The target is a protein-tyrosine phosphatase family protein from Haloarculaceae.

Target sequence: MALEHPVVCEQIGHRPLFIGSSRAAAEGTTEETFSDVVTVSSYALPLTTECIPLIDGAGVEYSQFKKAVEATREAYQRGGKVLVQCEVGMSRSAAIIATVLAVEEAKTFEEALEEVQRYRQRAAPRQPLRECAKQYLREEADSSDSLLG

Starting minibinder sequence: NFTYKEYLEYMKELAKVILKLLKDSGKVKVLIYRKGDKAVVRIVNDNGEVKILEFDGSVHILQNVVRDIIDFYELNVDVEVKLN

Co-folded model of the target and the binder:
């Protein structure tokens, strides 16, 4: 029996954006070379370039969620390959990626999550993380209105 | 604070207990709370079997560990966390 989780490392369509499990951020487990690895689980791994831990449920702090979204957006906008990784590749990382896609591609959170689910079918962010995502998107919409107004 | 090895050891210990209690009854409830400087995980099944484990980690770490176990094994487990 394997003592560790399977390697999850899935590209989100043709974007240089990947969702993964903890094993994807270990050395030598995938064939990818990432410019950035945003780790949102509880500990950094050998490939981690930014570690922004998120609580996967009750008690998650919006400021930490926002920090993870902003770090991912900055990395994604640089154009290299970006891995967003948590332990299983189902809840925390899925919420971050869906939020980034929602902003960058002008989608609702639900539409963005459906896009993530096409490549990581088990993606299922816990409700407190979905609430953080919708708060982020409301704030982004307000900032755009302010700049236009 | 937490190393990868420490996280995995917590996962192995908690997974073993949760899986055993699920095998005995098919449904498990997990309560995670702080008791002094320890985090406590109280695991109960529908047969009334109770296991109580104490850890040096935080309630937030243990919530993540338990929810990761649920996701990895696709388990029928309810989790309640007392943050105060």
């Amino acid at each position: 029996m394997a003592l560790e989780h399977p390697v999850v490392c899935e590209q989100i369509g043709h974007r240089p954006l990947f969702i993964g499990s903890s094993r994807a951020a270990a050395e030598g487990t995938t064939e990818e070379t990432f410019s950035d690895v945003v780790t949102v689980s509880s500990y950094a791994l050998p490939l981690t370039t930014e570690c922004i831990p998120l609580i996967d449920g009750a008690g998650v702090e919006y400021s930490q969620f926002k920090k993870a979204v902003e770090a991912t957006r900055e990395a994604y906008q640089r154009g290299g390959k970006v891995l967003v990784q948590c332990e299983v590749g189902m809840s925390r990382s899925a919420a971050i990626i869906a939020t980034v896609l929602a902003v960058e591609e002008a989608k609702t959170f639900e539409e963005a999550l459906e896009e993530v689910q096409r490549y990581r079918q088990r993606a299922a962010p816990r409700q407190p993380l979905r609430e953080c995502a919708k708060q982020y998107l409301r704030e982004e919409a307000d900032s755009s209105d302010s700049l236009l107004g | 604070n937490f190393t990868y090895k420490e996280y995995l050891e917590y996962m192995k210990e908690l997974a073993k207990v949760i899986l055993k209690l699920l095998k005995d009854s098919g449904k498990v409830k997990v309560l995670i709370y702080r008791k002094g400087d320890k985090a406590v995980v109280r695991i109960v099944n529908d047969n009334g079997e109770v296991k109580i484990l104490e850890f040096d980690g935080s309630v937030h770490i243990l919530q993540n560990v338990v929810r990761d176990i649920i996701d990895f094994y696709e388990l029928n487990v309810d989790v309640e966390v007392k943050l105060n």

Every structure and outcome here is a computational prediction, judged at the binding interface rather than measured.

What happens when the binder takes Q63W, N64K and D68Q, all in helix 2? Computed binding goes down sharply. Originally, Gln63 hydrogen-bonds to the target's Ala58 backbone, Asn64 to its Ser42 and the backbone of Leu54 and Asp56, and Asp68 forms a salt bridge with its Arg92. The variant cannot be placed reliably, so disrupting this polar network is only a plausible explanation.

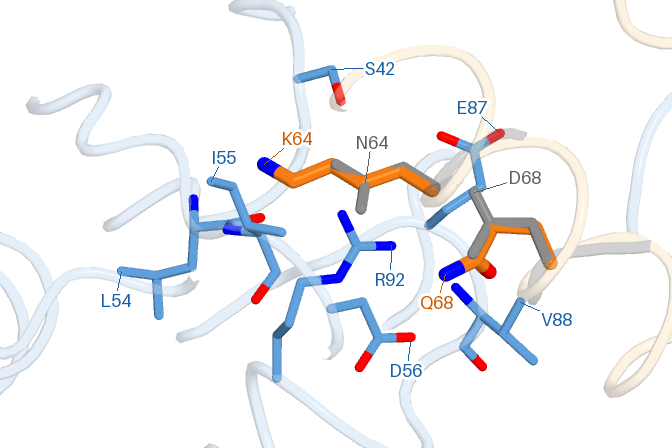
D68Q and N64K are overlaid on the starting pose near target Ser42, Asp56 and Arg92, with old side chains gray, new ones orange and target residues blue. In every panel, a dashed line is a polar contact in that particular model; some don't hold up in repeat predictions, and the text doesn't count them.

How does the starting design respond to Y4W in helix 1 with Q63Y? It ranks far worse. Binder Tyr4 rests against target Tyr43, and binder Gln63 against target Gly57. Larger rings might crowd either spot, but the new pose is too uncertain to tell.

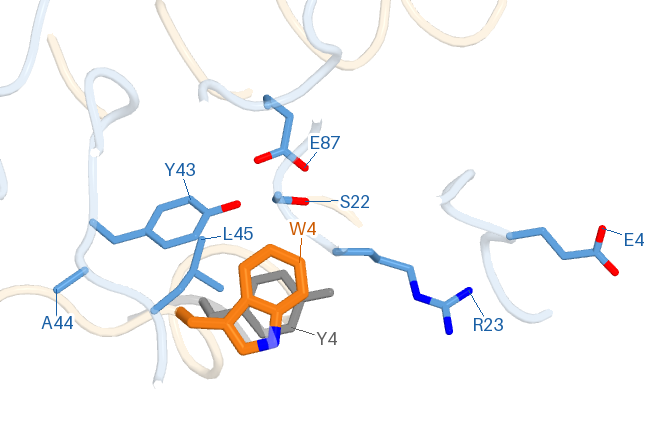
Y4W is shown near target Ser22, Tyr43 and Glu87.

What about Q63I, together with the loop changes F2M and E74S? These are predicted to diminish binding greatly, leaving no dependable pose. Isoleucine has no side-chain hydrogen bond to offer target Ala58, and serine cannot reproduce binder Glu74's salt bridge with target Arg122. Binder Phe2 only grazes target Tyr43 to begin with.

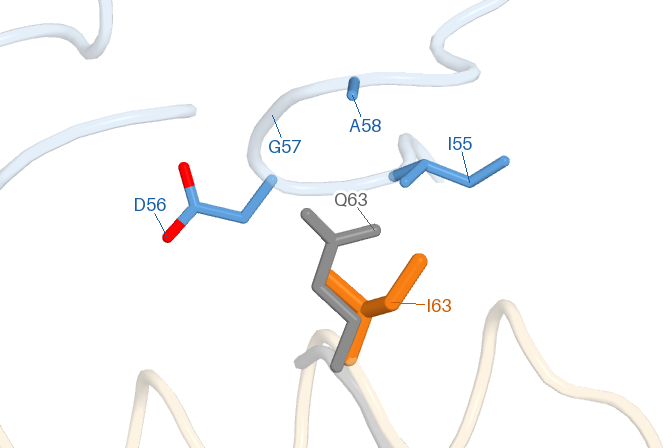
Q63I appears beside target Ile55 through Ala58.

Where do Q63V, D71Y and F72D lead? Computed binding drops steeply, and the placement is unresolved. Helix 2 gives up the Gln63 amide, Asp71's charge pairing with target Arg126, and Phe72's ring against target His5. Every replacement of Gln63 so far accompanies a large loss, though none is tested alone.

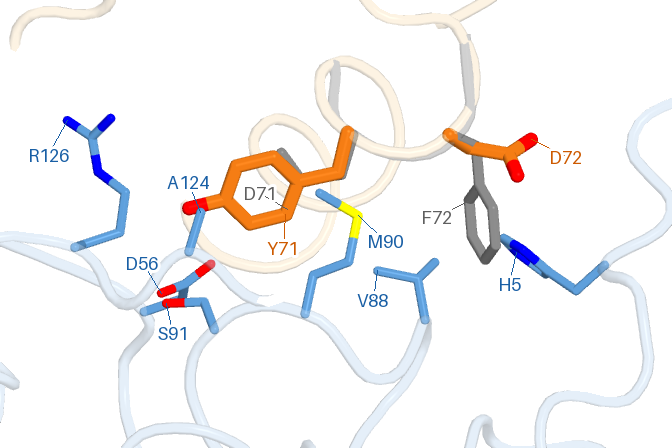
D71Y and F72D are drawn with target His5, Met90 and Arg126.

What is the effect of R67Q with D68E? The pair is expected to reduce affinity severely. Binder Arg67 lies against target Asp56 and Arg126, hydrogen-bonding to the former's backbone. Glutamate at 68 keeps the charge that pairs with target Arg92 but lengthens its reach. Without a trustworthy pose, the cause stays open.

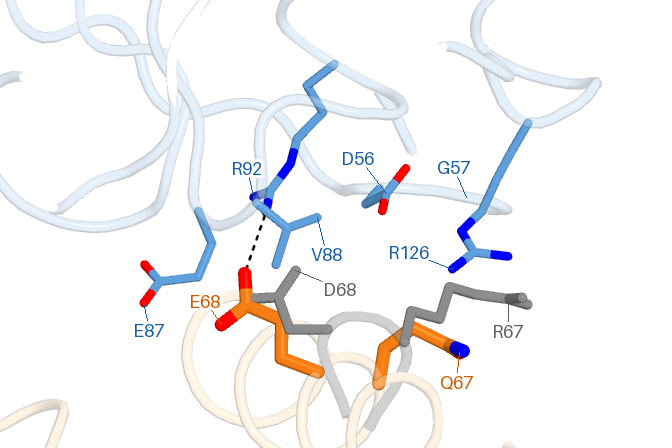
R67Q and D68E are shown among target Asp56, Arg92 and Arg126.

How do F2I, D68A and D71R fare? The variant ranks much worse. Binder Ala68 loses the bridge to target Arg92 and only brushes its Glu87 and Val88. Binder Arg71 gains a bridge to target Asp56, but now faces a like charge in target Arg126, while binder Ile2 makes only faint contact. One new ion pair apparently cannot repay the two lost.

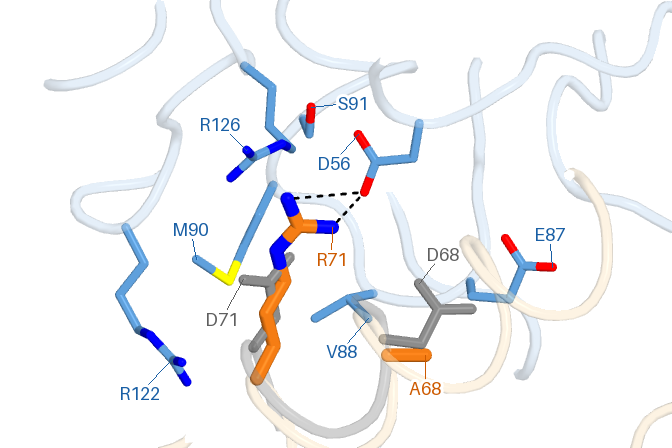
D68A and D71R appear with target Asp56, Glu87, Val88 and Arg126.

What follows from D71I with the loop change L83F? Predicted binding falls a long way, with no reliable placement. Isoleucine could suit the target's Val88 and Met90, which flank binder Asp71, but cannot pair with target Arg126. Binder Leu83 scarcely reaches target Ala58 and Gly59, and the effect of enlarging it is unknown.

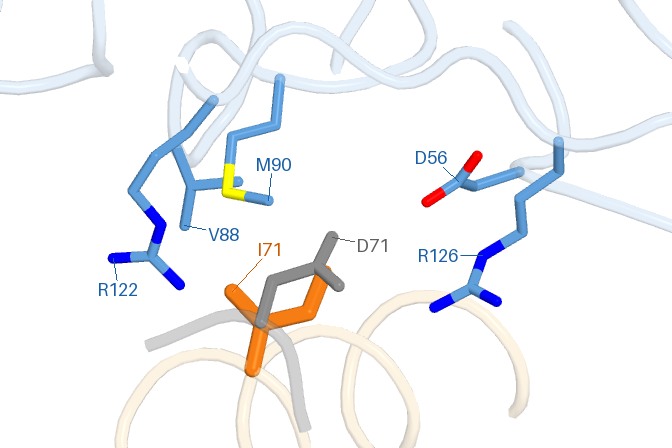
D71I is drawn near target Val88, Met90 and Arg126.

What do R67Y and F72Y do in helix 2? Computed binding goes up, and this step supplies the new incumbent, the best design so far. Binder Tyr67 gives up a hydrogen bond but still lies against target Asp56 and Arg126, probably relieving repulsion between two arginines. Binder Tyr72 keeps contact with target His5, adds Pro6 and hydrogen-bonds to the Glu4 backbone. Binder Phe2 and Tyr4 also gain hydrogen bonds, so the credit cannot be divided.

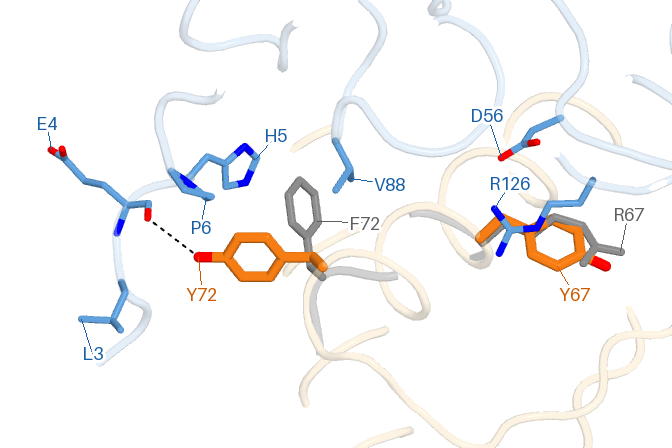
R67Y and F72Y are shown with target Glu4, His5, Pro6, Asp56 and Arg126.

Building on that, what comes of F2I, Y4M and K12S, in and just before helix 1? They are expected to enhance affinity, and all three are carried forward. Binder Ile2 trades a backbone hydrogen bond to target Tyr43 for packing against Ser42. Binder Met4 keeps the contact with target Tyr43 but sheds tyrosine's hydrogen bonds to Ser22 and Glu87. Binder Ser12 bonds to the target's Met1 backbone, where lysine had no lasting contact. Smaller side chains may seat this helix better.

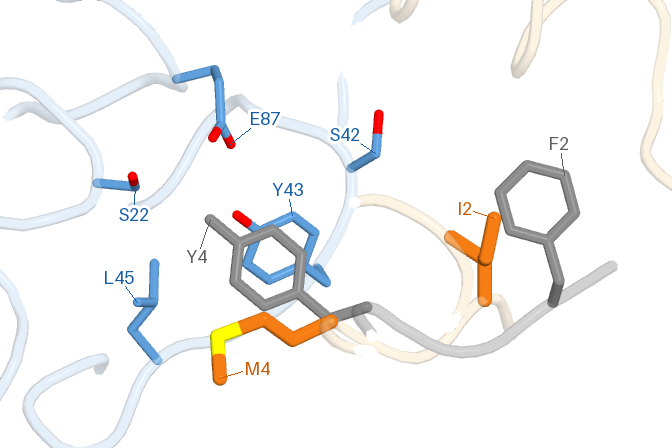
F2I and Y4M appear near target Ser22, Ser42, Tyr43 and Glu87.

How do I61L in helix 2 and L83I compare with this incumbent? They rank about level, and the incumbent stays. Either side chain at binder position 61 just skims target Ser42, and position 83 loses only a marginal touch with target Gly59. Both swaps preserve size and hydrophobicity at the interface's edge.

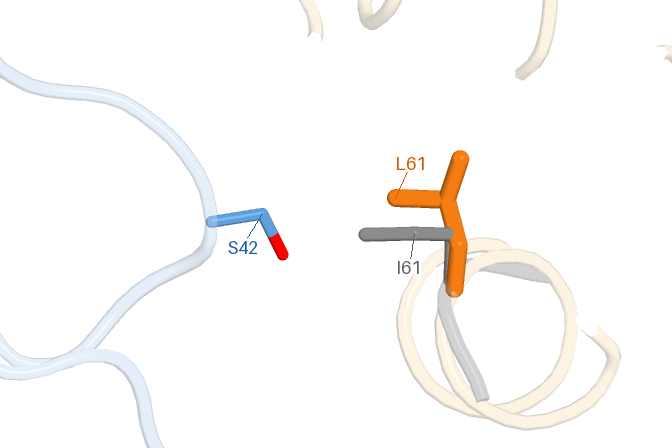
I61L is drawn beside target Ser42.

What results from D71N and Y73F in helix 2? Computed binding goes down. Binder Asn71 keeps its contacts with target Val88, Met90 and Arg122, but its salt bridge to Arg126 becomes a neutral hydrogen bond. That probably outweighs both the easing of repulsion from target Asp56 and binder Phe73's new contact with target Leu3.

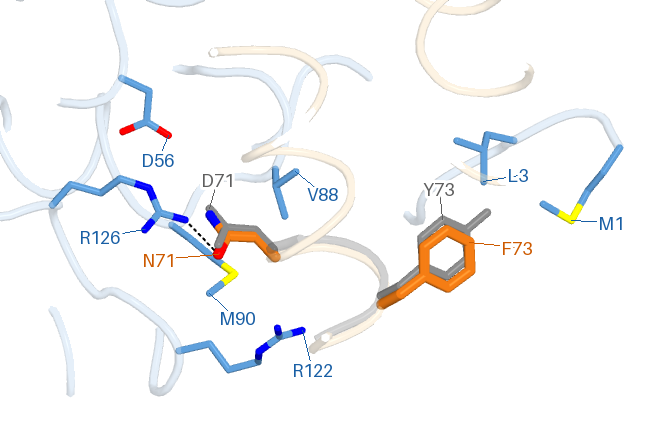
D71N and Y73F are shown with target Met1, Leu3, Asp56 and Arg126.

What if the incumbent takes M4E, L19F in helix 1 and K51E in strand 3? Predicted binding is essentially unchanged, and nothing is adopted. Binder Glu4 leans on target Tyr43 as methionine does, presumably through its methylene groups. Binder positions 19 and 51 make no persistent contact before or after.

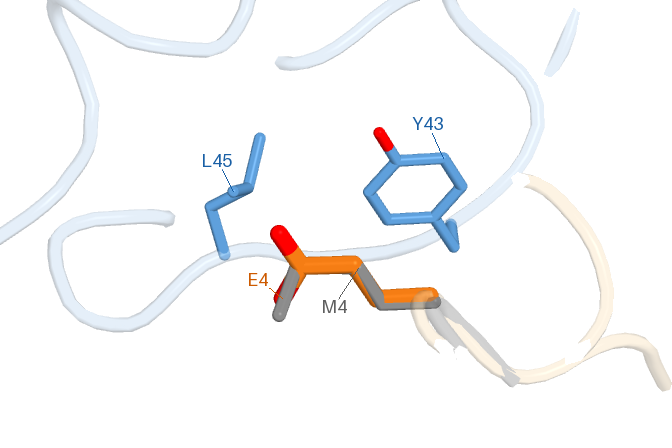
M4E appears with target Tyr43 and Leu45.

How does the design take S12R with N64L? The pair is predicted to diminish binding heavily. Binder Arg12 loses serine's bond to target Met1. Binder Leu64 nestles against target Pro53, Leu54 and Ile55, but forfeits all of asparagine's hydrogen bonds. The pose shifts, separating binder Tyr67 from target Arg126, which suggests that Asn64 holds helix 2 in register.

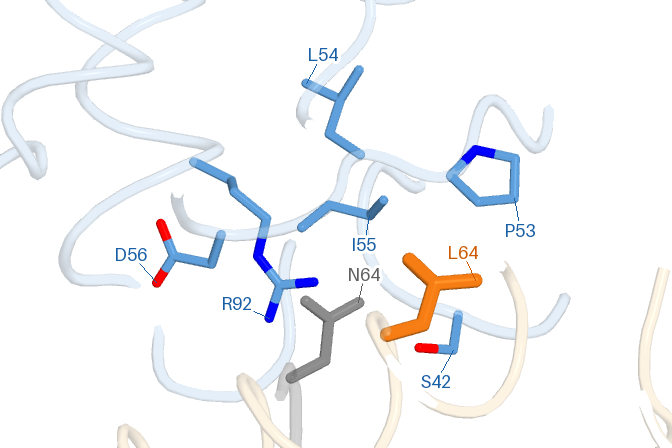
N64L is drawn with target Ser42 and Pro53 through Asp56.

And D68E paired with Y72F? This step ranks far below the incumbent. The contacts do not explain why: binder Glu68 still bridges to target Arg92, and binder Phe72 touches target Leu3 through Pro6. Both variants containing D68E fare badly, hinting that the extra methylene fits poorly, although neither isolates it.

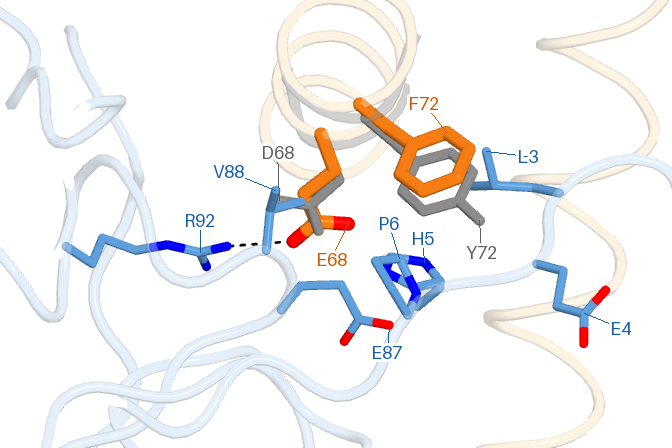
D68E and Y72F are shown near target His5, Pro6, Glu87 and Arg92.

What do I2N, I61K and Y72N bring? They are expected to reduce affinity. Binder positions 2 and 61 both lose touch with target Ser42, and binder Asn72 reaches target His5 but no longer Pro6. The polar replacements seem to surrender packing without gaining hydrogen bonds.

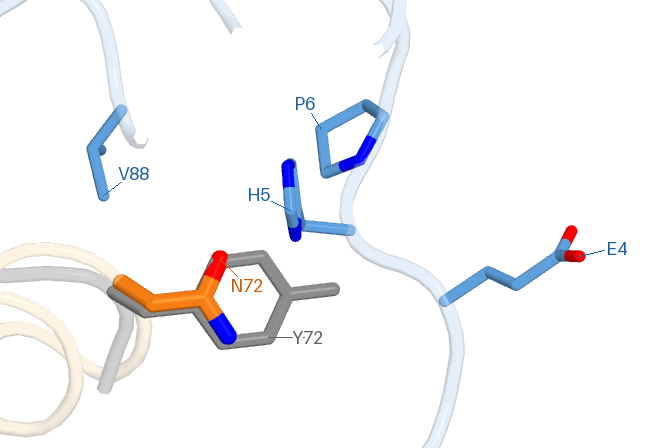
Y72N appears with target Glu4, His5 and Pro6.

What is the outcome of Y7I and S12N in helix 1, plus Y73F? The variant ranks worse. Binder Ile7 meets target Tyr43 but not Ser42, whereas tyrosine spans both. Binder Asn12 bonds to the backbone of target Leu3 instead of Met1, and binder Phe73 also contacts target Leu3. Losing the ring at 7 may be the cost, though Y73F features in an earlier decline too.

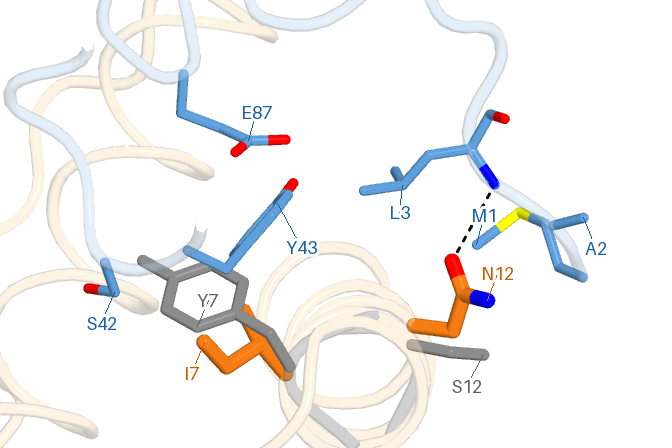
Y7I and S12N are drawn with target Met1, Leu3, Ser42 and Tyr43.

The best design overall carries F2I, Y4M, K12S, R67Y and F72Y. It ranks far better than the start, with a confidently predicted interface.

Final sequence: NITMKEYLEYMSELAKVILKLLKDSGKVKVLIYRKGDKAVVRIVNDNGEVKILEFDGSVHILQNVVYDIIDYYELNVDVEVKLN

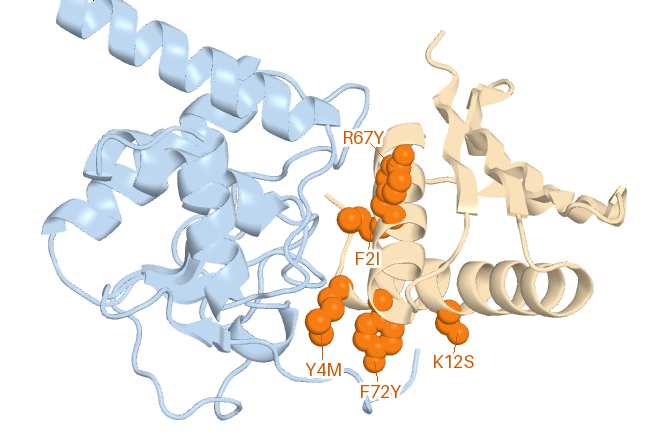
The final complex shows the target in pale blue, the binder in pale orange and side chains that differ from the start as orange spheres.

Against this target, the predictions favor a binder anchored by helix 2. They favor amides at binder positions 63 and 64, bonding to the target's Leu54 to Ala58 loop and Ser42, and aspartates at 68 and 71, paired with its Arg92 and Arg126. Binder Glu74 adds a bridge to target Arg122. Tyrosines suit binder position 67, beside target Arg126, and 72, against target His5 and Pro6.

Around helix 1, the predictions favor binder Ile2 and Tyr7 near target Ser42 and Tyr43, and a small polar Ser12 by target Met1. Binder position 4 accepts methionine or glutamate, and peripheral positions tolerate the swaps at 19, 51 and 83 tried on the final design. The changes to avoid, all judged in combination with others, are replacing the two amides, lengthening Asp68, removing either aspartate's charge, and giving up the rings at 7 and 72.